# Designing a minibinder against a Bacillaceae DinB family protein

The target is a DinB family protein from Bacillaceae.

Target sequence: MQLFFQYNWRVREEWFEWCKNLTDEELQQKRSGGVGSIIETLLHIIDVEYSWINVLKGEKVIDFTIREYHSLEKIIRLSRELQSEMITYLQNWNIAWENENATPPWMDGTYKKGEIIRHVIAHEIHHAGQLSVWARDMGREPVGASFIGRGFIPEKKAGYPAF

Starting binder sequence: SEERREKLLKARRKKARDWYKEYKKKNPGSDDFDLFKKKARKFLRKIIKEEGLEDEDEEDDVEHLLAALKKMFQ

Computed backbone of the complex, before any changes:
């Protein structure tokens, strides 16, 4: 669980850097096949993550709108602030929670926490794929999508002395 | 009153969820997010105007309800 969030957050930061080379017009341009514009997609990723993590924690859900968070700078600051609120909960994720239920206030249903946390992971990866399509449409090289080679599982040192 | 406000906001979210269920039935498997947003905003403006709150910024409240619906659409 935790490694996928580390992956998603590093890739998100790389997309933030990638986006800094865009004009406001390019960030706001409506694009096909996704959730609107680049800037709307970034906010949507962050909003979905924070909403679902608050459901897991049993905390009040707060929505973020494009009217309030309409610039890349505001979205970057929001992302980092919300990550600092969520990181301890995610680092302490317990396998025993997987079969516990939670009820989101925006849906008519109760879902397993194991499904919710995986939905958050997969949801961002899905939308990062849409950003990659739009990057290529703009003639730009997208942020790399591989988990492999990012160093999240470092090589362990030998645990036993030589005989 | 705070009780009346909370009751109205809860009713709005229920109407939005019910609208989304009908939208999915009429547009199964659709991934046209622009169409979804346009139709959702039209409906949300309608229900907010039907039962407004004093000193409400209607477009802000539309966007908050839309943010909630976006979580369902994905």
């Amino acid at each position: 669980m935790q490694l996928f969030f580390q992956y998603n957050w590093r890739v998100r930061e790389e997309w933030f850097e990638w986006c800094k080379n865009l004009t406001d017009e390019e960030l706001q341009q409506k694009r096909s096949g996704g959730v609107g514009s680049i800037i709307e997609t970034l906010l949507h990723i962050i909003d979905v993550e924070y909403s679902w993590i608050n459901v897991l924690k049993g905390e009040k859900v707060i929505d973020f709108t494009i009217r309030e968070y309409h610039s890349l700078e505001k979205i970057i600051r929001l992302s980092r602030e919300l990550q600092s609120e969520m990181i301890t909960y995610l680092q302490n994720w317990n396998i025993a929670w997987e079969n516990e239920n939670a009820t989101p206030p925006w849906m008519d249903g109760t879902y397993k926490k194991g499904e919710i946390i995986r939905h958050v992971i997969a949801h961002e990866i899905h939308h990062a794929g849409q950003l990659s399509v739009w990057a290529r449409d703009m003639g730009r090289e997208p942020v790399g999508a591989s988990f492999i080679g990012r160093g999240f599982i470092p090589e362990k040192k030998a645990g036993y002395p030589a005989f | 009153s705070e009780e009346r406000r909370e009751k109205l906001l809860k009713a709005r979210r229920k109407k939005a969820r019910d609208w989304y269920k009908e939208y999915k039935k009429k547009n199964p498997g659709s991934d046209d997010f622009d169409l979804f947003k346009k139709k959702a905003r039209k409906f949300l403006r309608k229900i907010i105007k039907e039962e407004g709150l004093e000193d409400e910024d209607e477009e802000d409240d539309v966007e908050h309800l839309l943010a909630a619906l976006k979580k369902m659409f994905q």

All structures here are computer models, and their effects on binding are estimates that no experiment has checked.

## Around target T65 and R67

Is predicted binding preserved when the binder changes from D to E at position 57?

Yes, it is essentially preserved. D57, in a binder loop, forms a salt bridge with target R67, while the longer E57 keeps the charge but finds no steady partner. Losing the bridge costs little, which suggests that it is dispensable. The starting design remains the parent sequence.

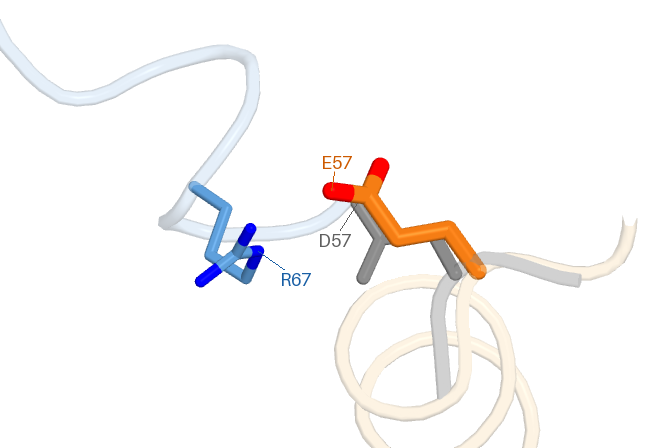
D to E at position 57 near target R67, with the old side chain in gray, the new one in orange and target residues in blue. Each close-up shows one of several predicted models, with close polar atoms joined by dashes; the text follows the consensus of the predictions, so the two can differ.

Is H to N at position 64 an upgrade?

No, it is a predicted downgrade. H64, in the binder's third helix, rests against target T65, whereas N64 only grazes target D63 and T65. The smaller amide probably cannot replace the packing surface of the histidine ring. The parent sequence keeps H64.

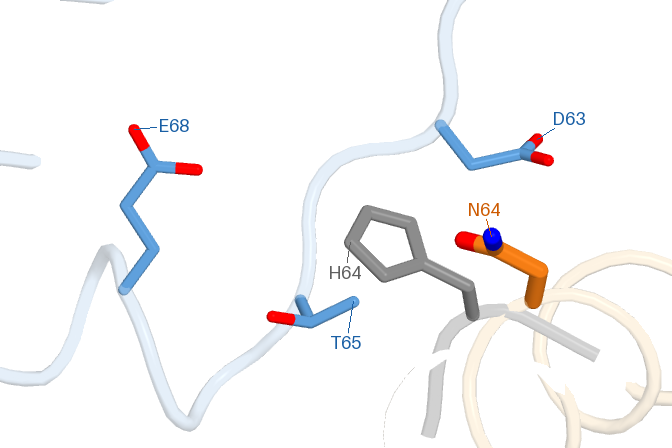
H to N at position 64, with target D63, T65 and E68.

True or false: H to Y at position 64 makes the design a weaker binder.

True, it is predicted to become much weaker. Where histidine packs against target T65, tyrosine leaves the complex without a reliable modeled arrangement, so there are no new contacts to interpret. Since asparagine also falls short, the site may need histidine's particular size and polarity. H64 stays.

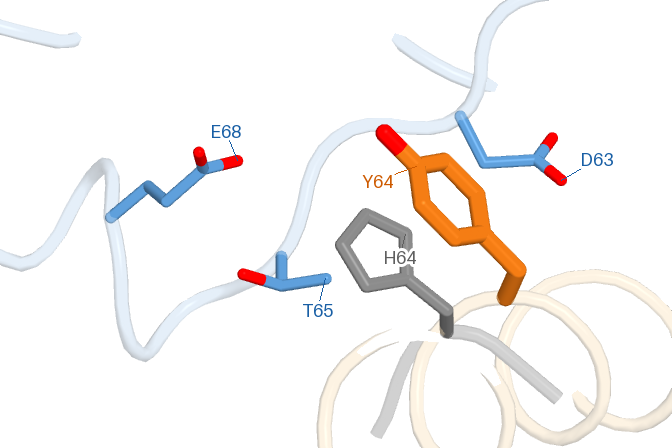
H to Y at position 64, with target D63, T65 and E68.

Is binding preserved in the variant with E to Q at position 59?

Yes, the prediction is nearly unchanged. E59, in the third helix, hardly reaches target R67, and the neutral Q59 lies against it. Neither the negative charge nor the added contact seems to matter much, and the change is not carried forward.

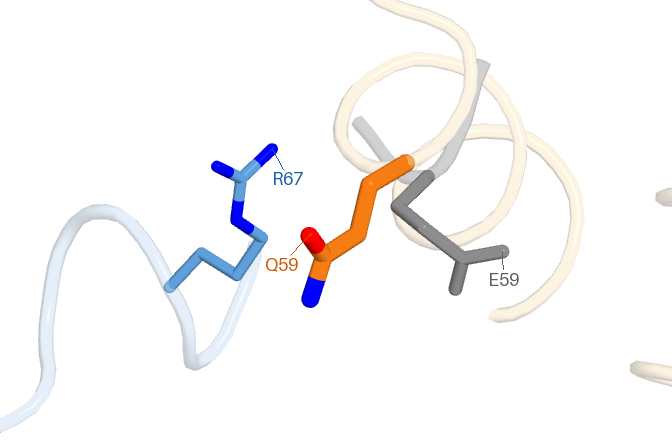
E to Q at position 59, beside target R67.

## The binder's third helix and C-terminal tip

Is K to V at position 71 an upgrade?

No, it is a large predicted downgrade. K71, in the third helix, forms a salt bridge with target D63, hydrogen bonds to target S51, and packs against both S51 and W106. With valine, no dependable binding arrangement emerges. A short, branched hydrocarbon has neither lysine's reach nor its charged tip, and either loss could matter. The parent sequence keeps K71.

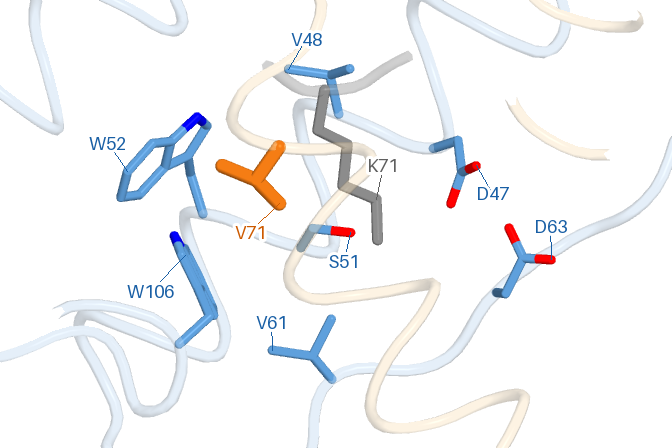
K to V at position 71, with target residues including D47, S51, D63 and W106.

True or false: Q to T at position 74 weakens binding.

False; its predicted binding barely shifts. The binder's last residue, Q74, only brushes target V35, H44, H123 and H127. T74 packs against V35 and H127, hydrogen bonds to H44, and uses its backbone to bond to H123. Binder D34 also gains contact with target K30. These additions do not explain the flat result, and Q74 is retained.

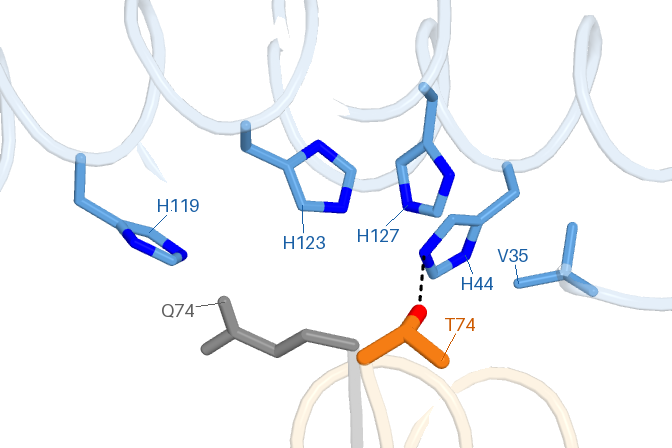
Q to T at position 74, with target V35, H44, H119, H123 and H127.

Is binding preserved with K to F at position 71?

No, it is predicted to fall sharply, and the model cannot place the binder with confidence. An aromatic ring might in principle pack against target W106, but it cannot reproduce lysine's salt bridge to target D63 or its hydrogen bond to target S51. Bulk alone appears insufficient, and the change is dropped.

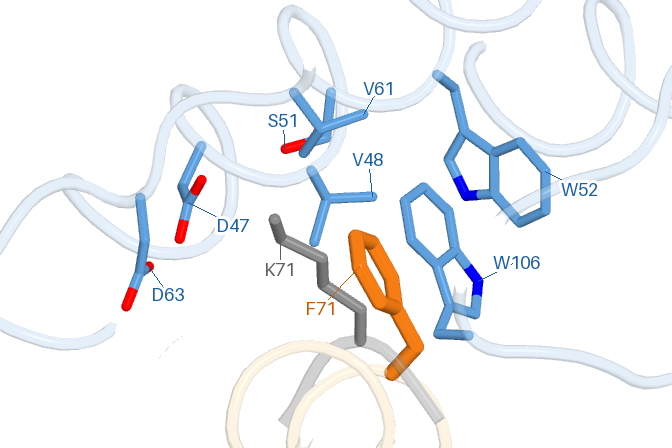
K to F at position 71, with target residues including S51, W52, D63 and W106.

Is K to A at position 71 an upgrade?

No, the model makes it a severe downgrade, with no trustworthy docking arrangement. Alanine suits a helix and is unlikely to crowd anything, but it removes the atoms that reach target S51, D63 and W106. This suggests that the trouble with valine and phenylalanine goes beyond awkward shape to the loss of lysine's own interactions. K71 stays.

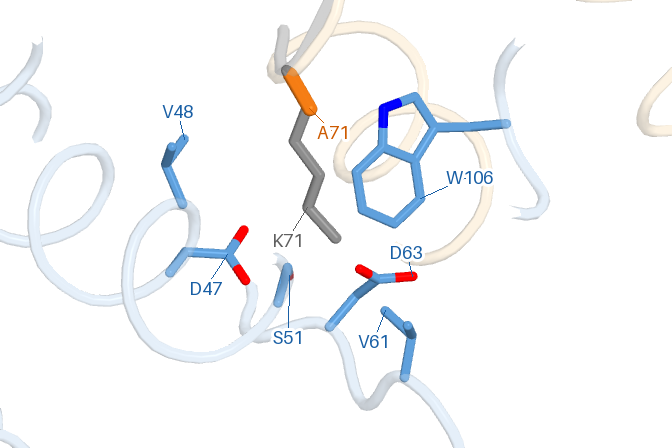
K to A at position 71, with target residues including D47, S51, D63 and W106.

True or false: D to H at position 60 makes the design a weaker binder.

False; the computed binding hardly moves. D60, in the third helix, forms a salt bridge with target R67, whereas H60 hydrogen bonds to target E68. Binder E63 also loses its packing against R67. One polar contact may compensate for another, or this part of the interface may contribute little. The parent sequence is unchanged.

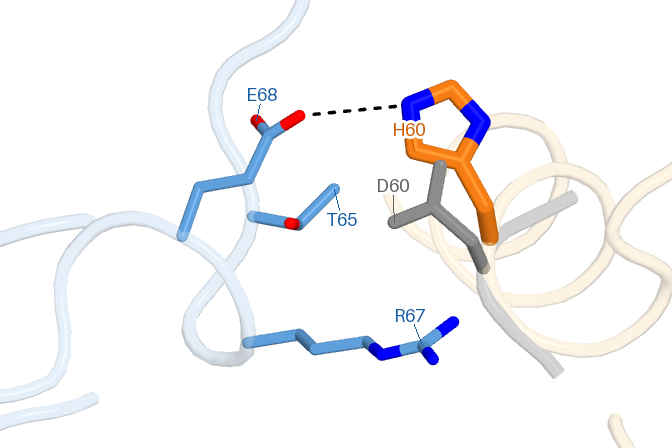
D to H at position 60, with target T65, R67 and E68.

## The target's G34–G36 loop and the patch around S51

Is binding preserved with F to L at position 33?

No, it is predicted to be reduced. F33, in the binder's second helix, lies against target G34 and V35. L33 keeps only the V35 contact, and binder A67 also loses its packing against target D63. Glycine leaves the backbone exposed, and a broad, flat ring probably covers that surface better than a branched chain does. F33 is kept.

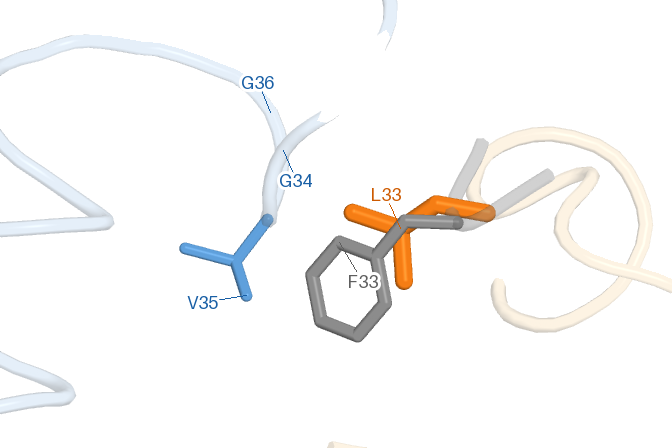
F to L at position 33, with target G34, V35 and G36.

Is K to L at position 71 an upgrade?

No, it is a steep predicted downgrade, again without a convincing bound structure. Leucine favors helices and offers hydrocarbon surface like lysine's stem, yet it has no polar group for target D63 or S51. Nonpolar side chains of several sizes all do badly here, which points to a need for the charged, hydrogen-bonding tip. The change is discarded.

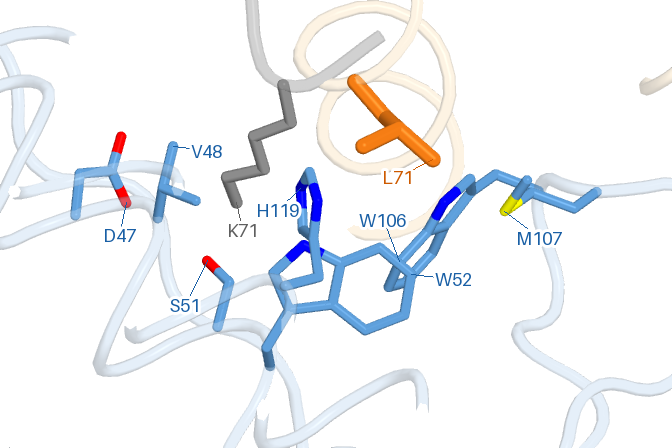
K to L at position 71, with target residues including D47, S51, W106 and M107.

True or false: K to R at position 71 weakens binding.

False, it is predicted to strengthen it. R71 keeps lysine's salt bridge to target D63, its hydrogen bond to S51 and its packing against S51 and W106, and adds a salt bridge to target D47. Elsewhere, binder M72 gains contact with target M107, while binder D60 loses its bridge to target R67. Arginine's broad guanidinium group can engage both aspartates, which plausibly explains the gain. This variant becomes the parent sequence.

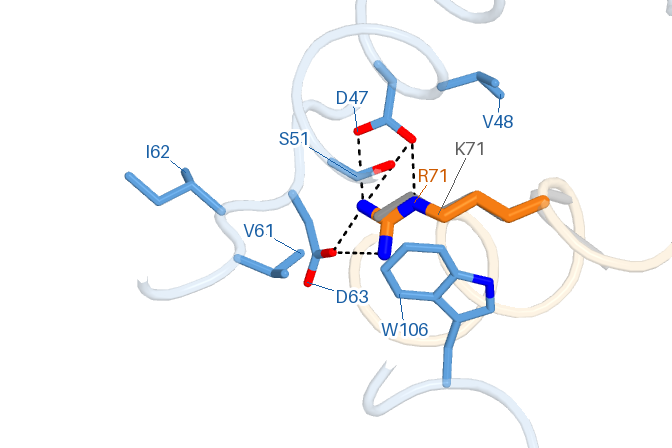
K to R at position 71, with target residues including D47, S51, D63 and W106.

With R71 in place, is binding preserved with F to L at position 33?

No, the predicted binding is again reduced. Leucine holds on to target V35 but gives up the contact that phenylalanine makes with target G34. This time no other contact is lost, which strengthens the inference that the cost comes from poorer coverage of this loop. F33 remains.

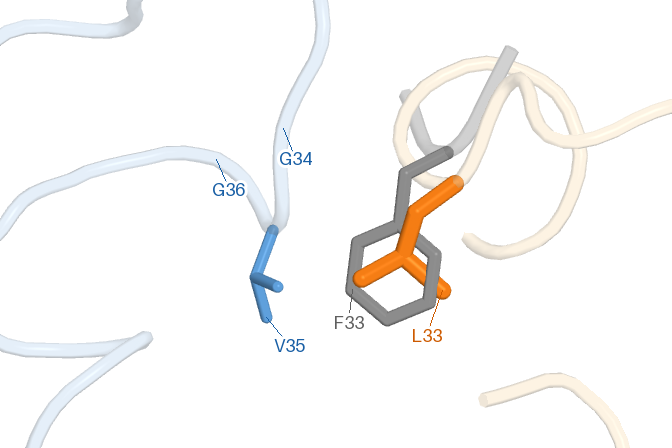
F to L at position 33 in the R71 binder, with target G34, V35 and G36.

## The binder's second helix and its neighbors at the interface

Is K to E at position 37 an upgrade?

Yes, it is a predicted upgrade. K37, in the second helix, forms a salt bridge with target E40. E37 pairs with target K30 instead, although it sits near the like charge of E40. Binder H64 also gains a hydrogen bond to target D63, and binder K70 comes to rest on target V35. Switching partners may let the binder settle more favorably overall, outweighing the repulsion. The parent sequence now carries E37 and R71.

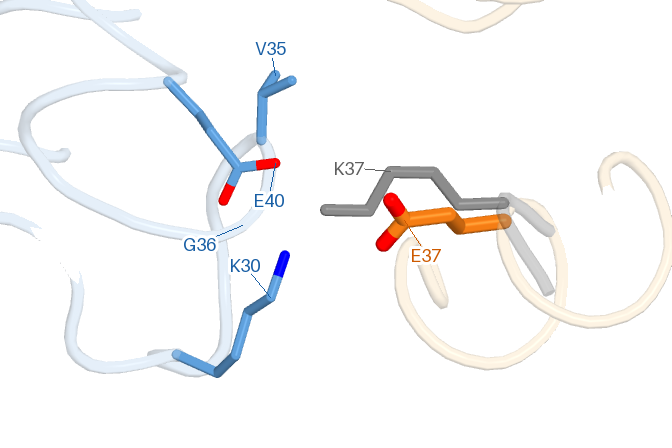
K to E at position 37, with target K30, V35, G36 and E40.

True or false: F to Y at position 33 makes the design a weaker binder.

False; its modeled binding is much the same. In this parent sequence F33 packs against target V35 and G36, and Y33 does likewise. The shared six-membered ring seems to do the work, with the hydroxyl adding no new contact. The change is not adopted.

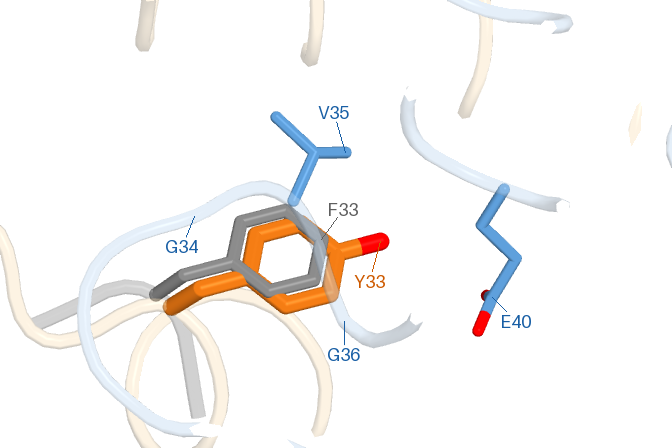
F to Y at position 33, with target G34, V35, G36 and E40.

Is binding preserved with A to H at position 67?

No, it is predicted to drop greatly. Binder A67, in the third helix, only skims target D47, D63 and F64. H67 packs against target L43, F64 and T65 and hydrogen bonds to the F64 backbone. However, three contacts disappear: binder H64 with target D63, binder K70 with target V35, and binder M72 with target W106. The ring probably makes room for itself by shifting the helix, at its neighbors' expense. A67 stays.

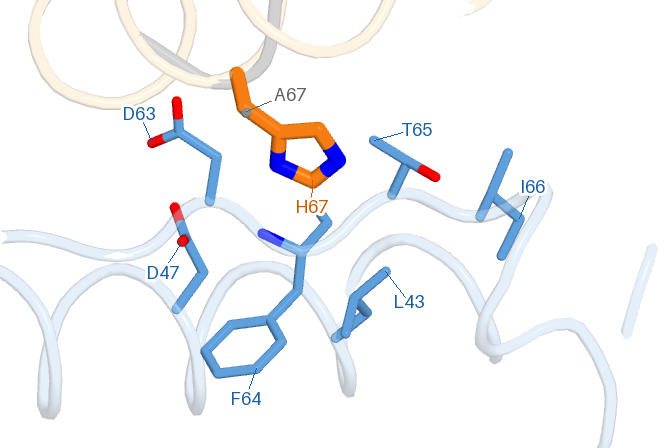
A to H at position 67, with target residues including L43, D63, F64 and T65.

Is Q to I at position 74 an upgrade?

No, it is more of a sidegrade in the model. In the current parent sequence, Q74 bonds through its backbone to target H44 and H123, packs against H127 and hydrogen bonds to Q130. I74 keeps only the backbone bond to H44 and packs against target H126. As with threonine, the contacts shift to little effect, so this terminal side chain seems to matter little. Q74 is retained.

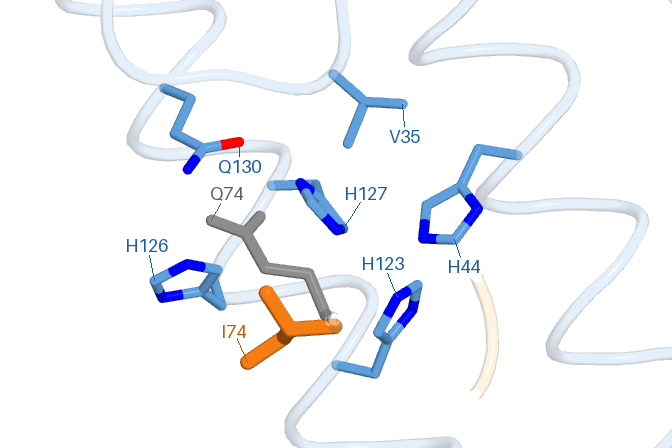
Q to I at position 74, with target residues including H44, H123, H126, H127 and Q130.

True or false: F to H at position 33 weakens binding.

True, it is predicted to become weaker. F33 packs against target V35 and G36, whereas H33 packs against G34 and V35 and hydrogen bonds to the G36 backbone. The smaller, more polar ring apparently cannot make up for the lost nonpolar surface. Taken with the leucine and tyrosine variants, this suggests a preference for a six-membered aromatic ring. F33 stays.

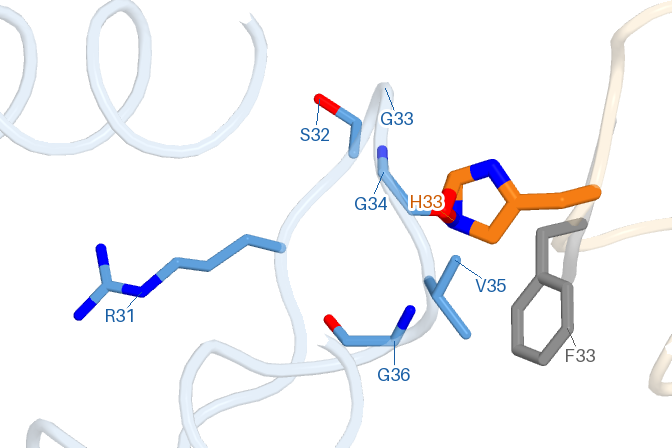
F to H at position 33, with target residues including G34, V35 and G36.

Is binding preserved with A to V at position 67?

Yes, it is preserved and improved in the prediction. Where alanine makes only glancing contact with target D47, D63 and F64, binder V67 packs against target D63 and T65. Binder D60 also regains its salt bridge with target R67. Valine seems large enough to fill the gap, yet compact enough to avoid the disruption seen with histidine. The change is carried forward.

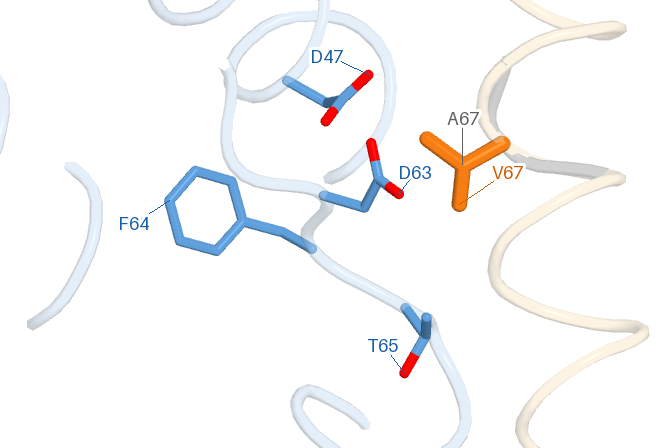
A to V at position 67, with target D47, D63, F64 and T65.

## What the target wants from a binder

The best design combines K to R at position 71, K to E at position 37 and A to V at position 67. It is predicted to bind far better than the starting design, with a confidently modeled interface.

Final binder sequence: SEERREKLLKARRKKARDWYKEYKKKNPGSDDFDLFEKKARKFLRKIIKEEGLEDEDEEDDVEHLLVALKRMFQ

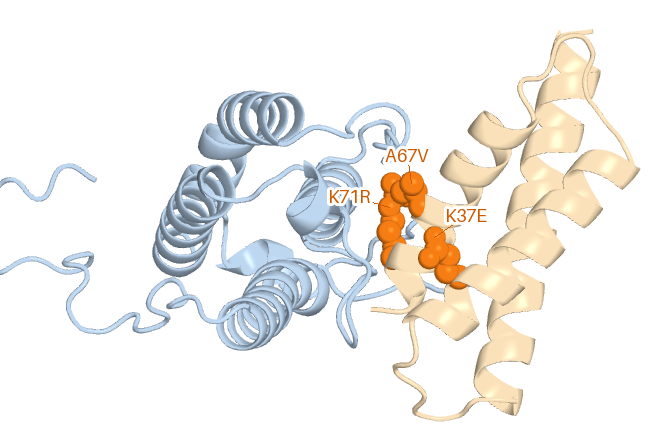
The final complex, with the target in pale blue, the binder in pale orange and the side chains that differ from the start as orange spheres.

Above all, the predictions favor a long, positively charged side chain at binder position 71, preferably arginine, which pairs with target D47 and D63 while contacting S51 and W106. On the same helix, they favor compact valine at position 67 and histidine at position 64, both against target D63 and T65. On the second helix, they favor phenylalanine or tyrosine at position 33, over target V35 and G36, and glutamate at position 37, facing target K30.

Binder R17, K21 and M72 also contact the target's P105–D108 loop, but they are never varied, so their preferences are unknown. Binder positions 57, 59, 60 and 74 tolerate the changes tried, with little predicted gain or loss.

The predictions argue against nonpolar residues at position 71, a bulky ring such as histidine at position 67, asparagine or tyrosine at position 64, and leucine or histidine at position 33. They give an added contact no automatic value, especially when it comes at the cost of contacts elsewhere along the helix.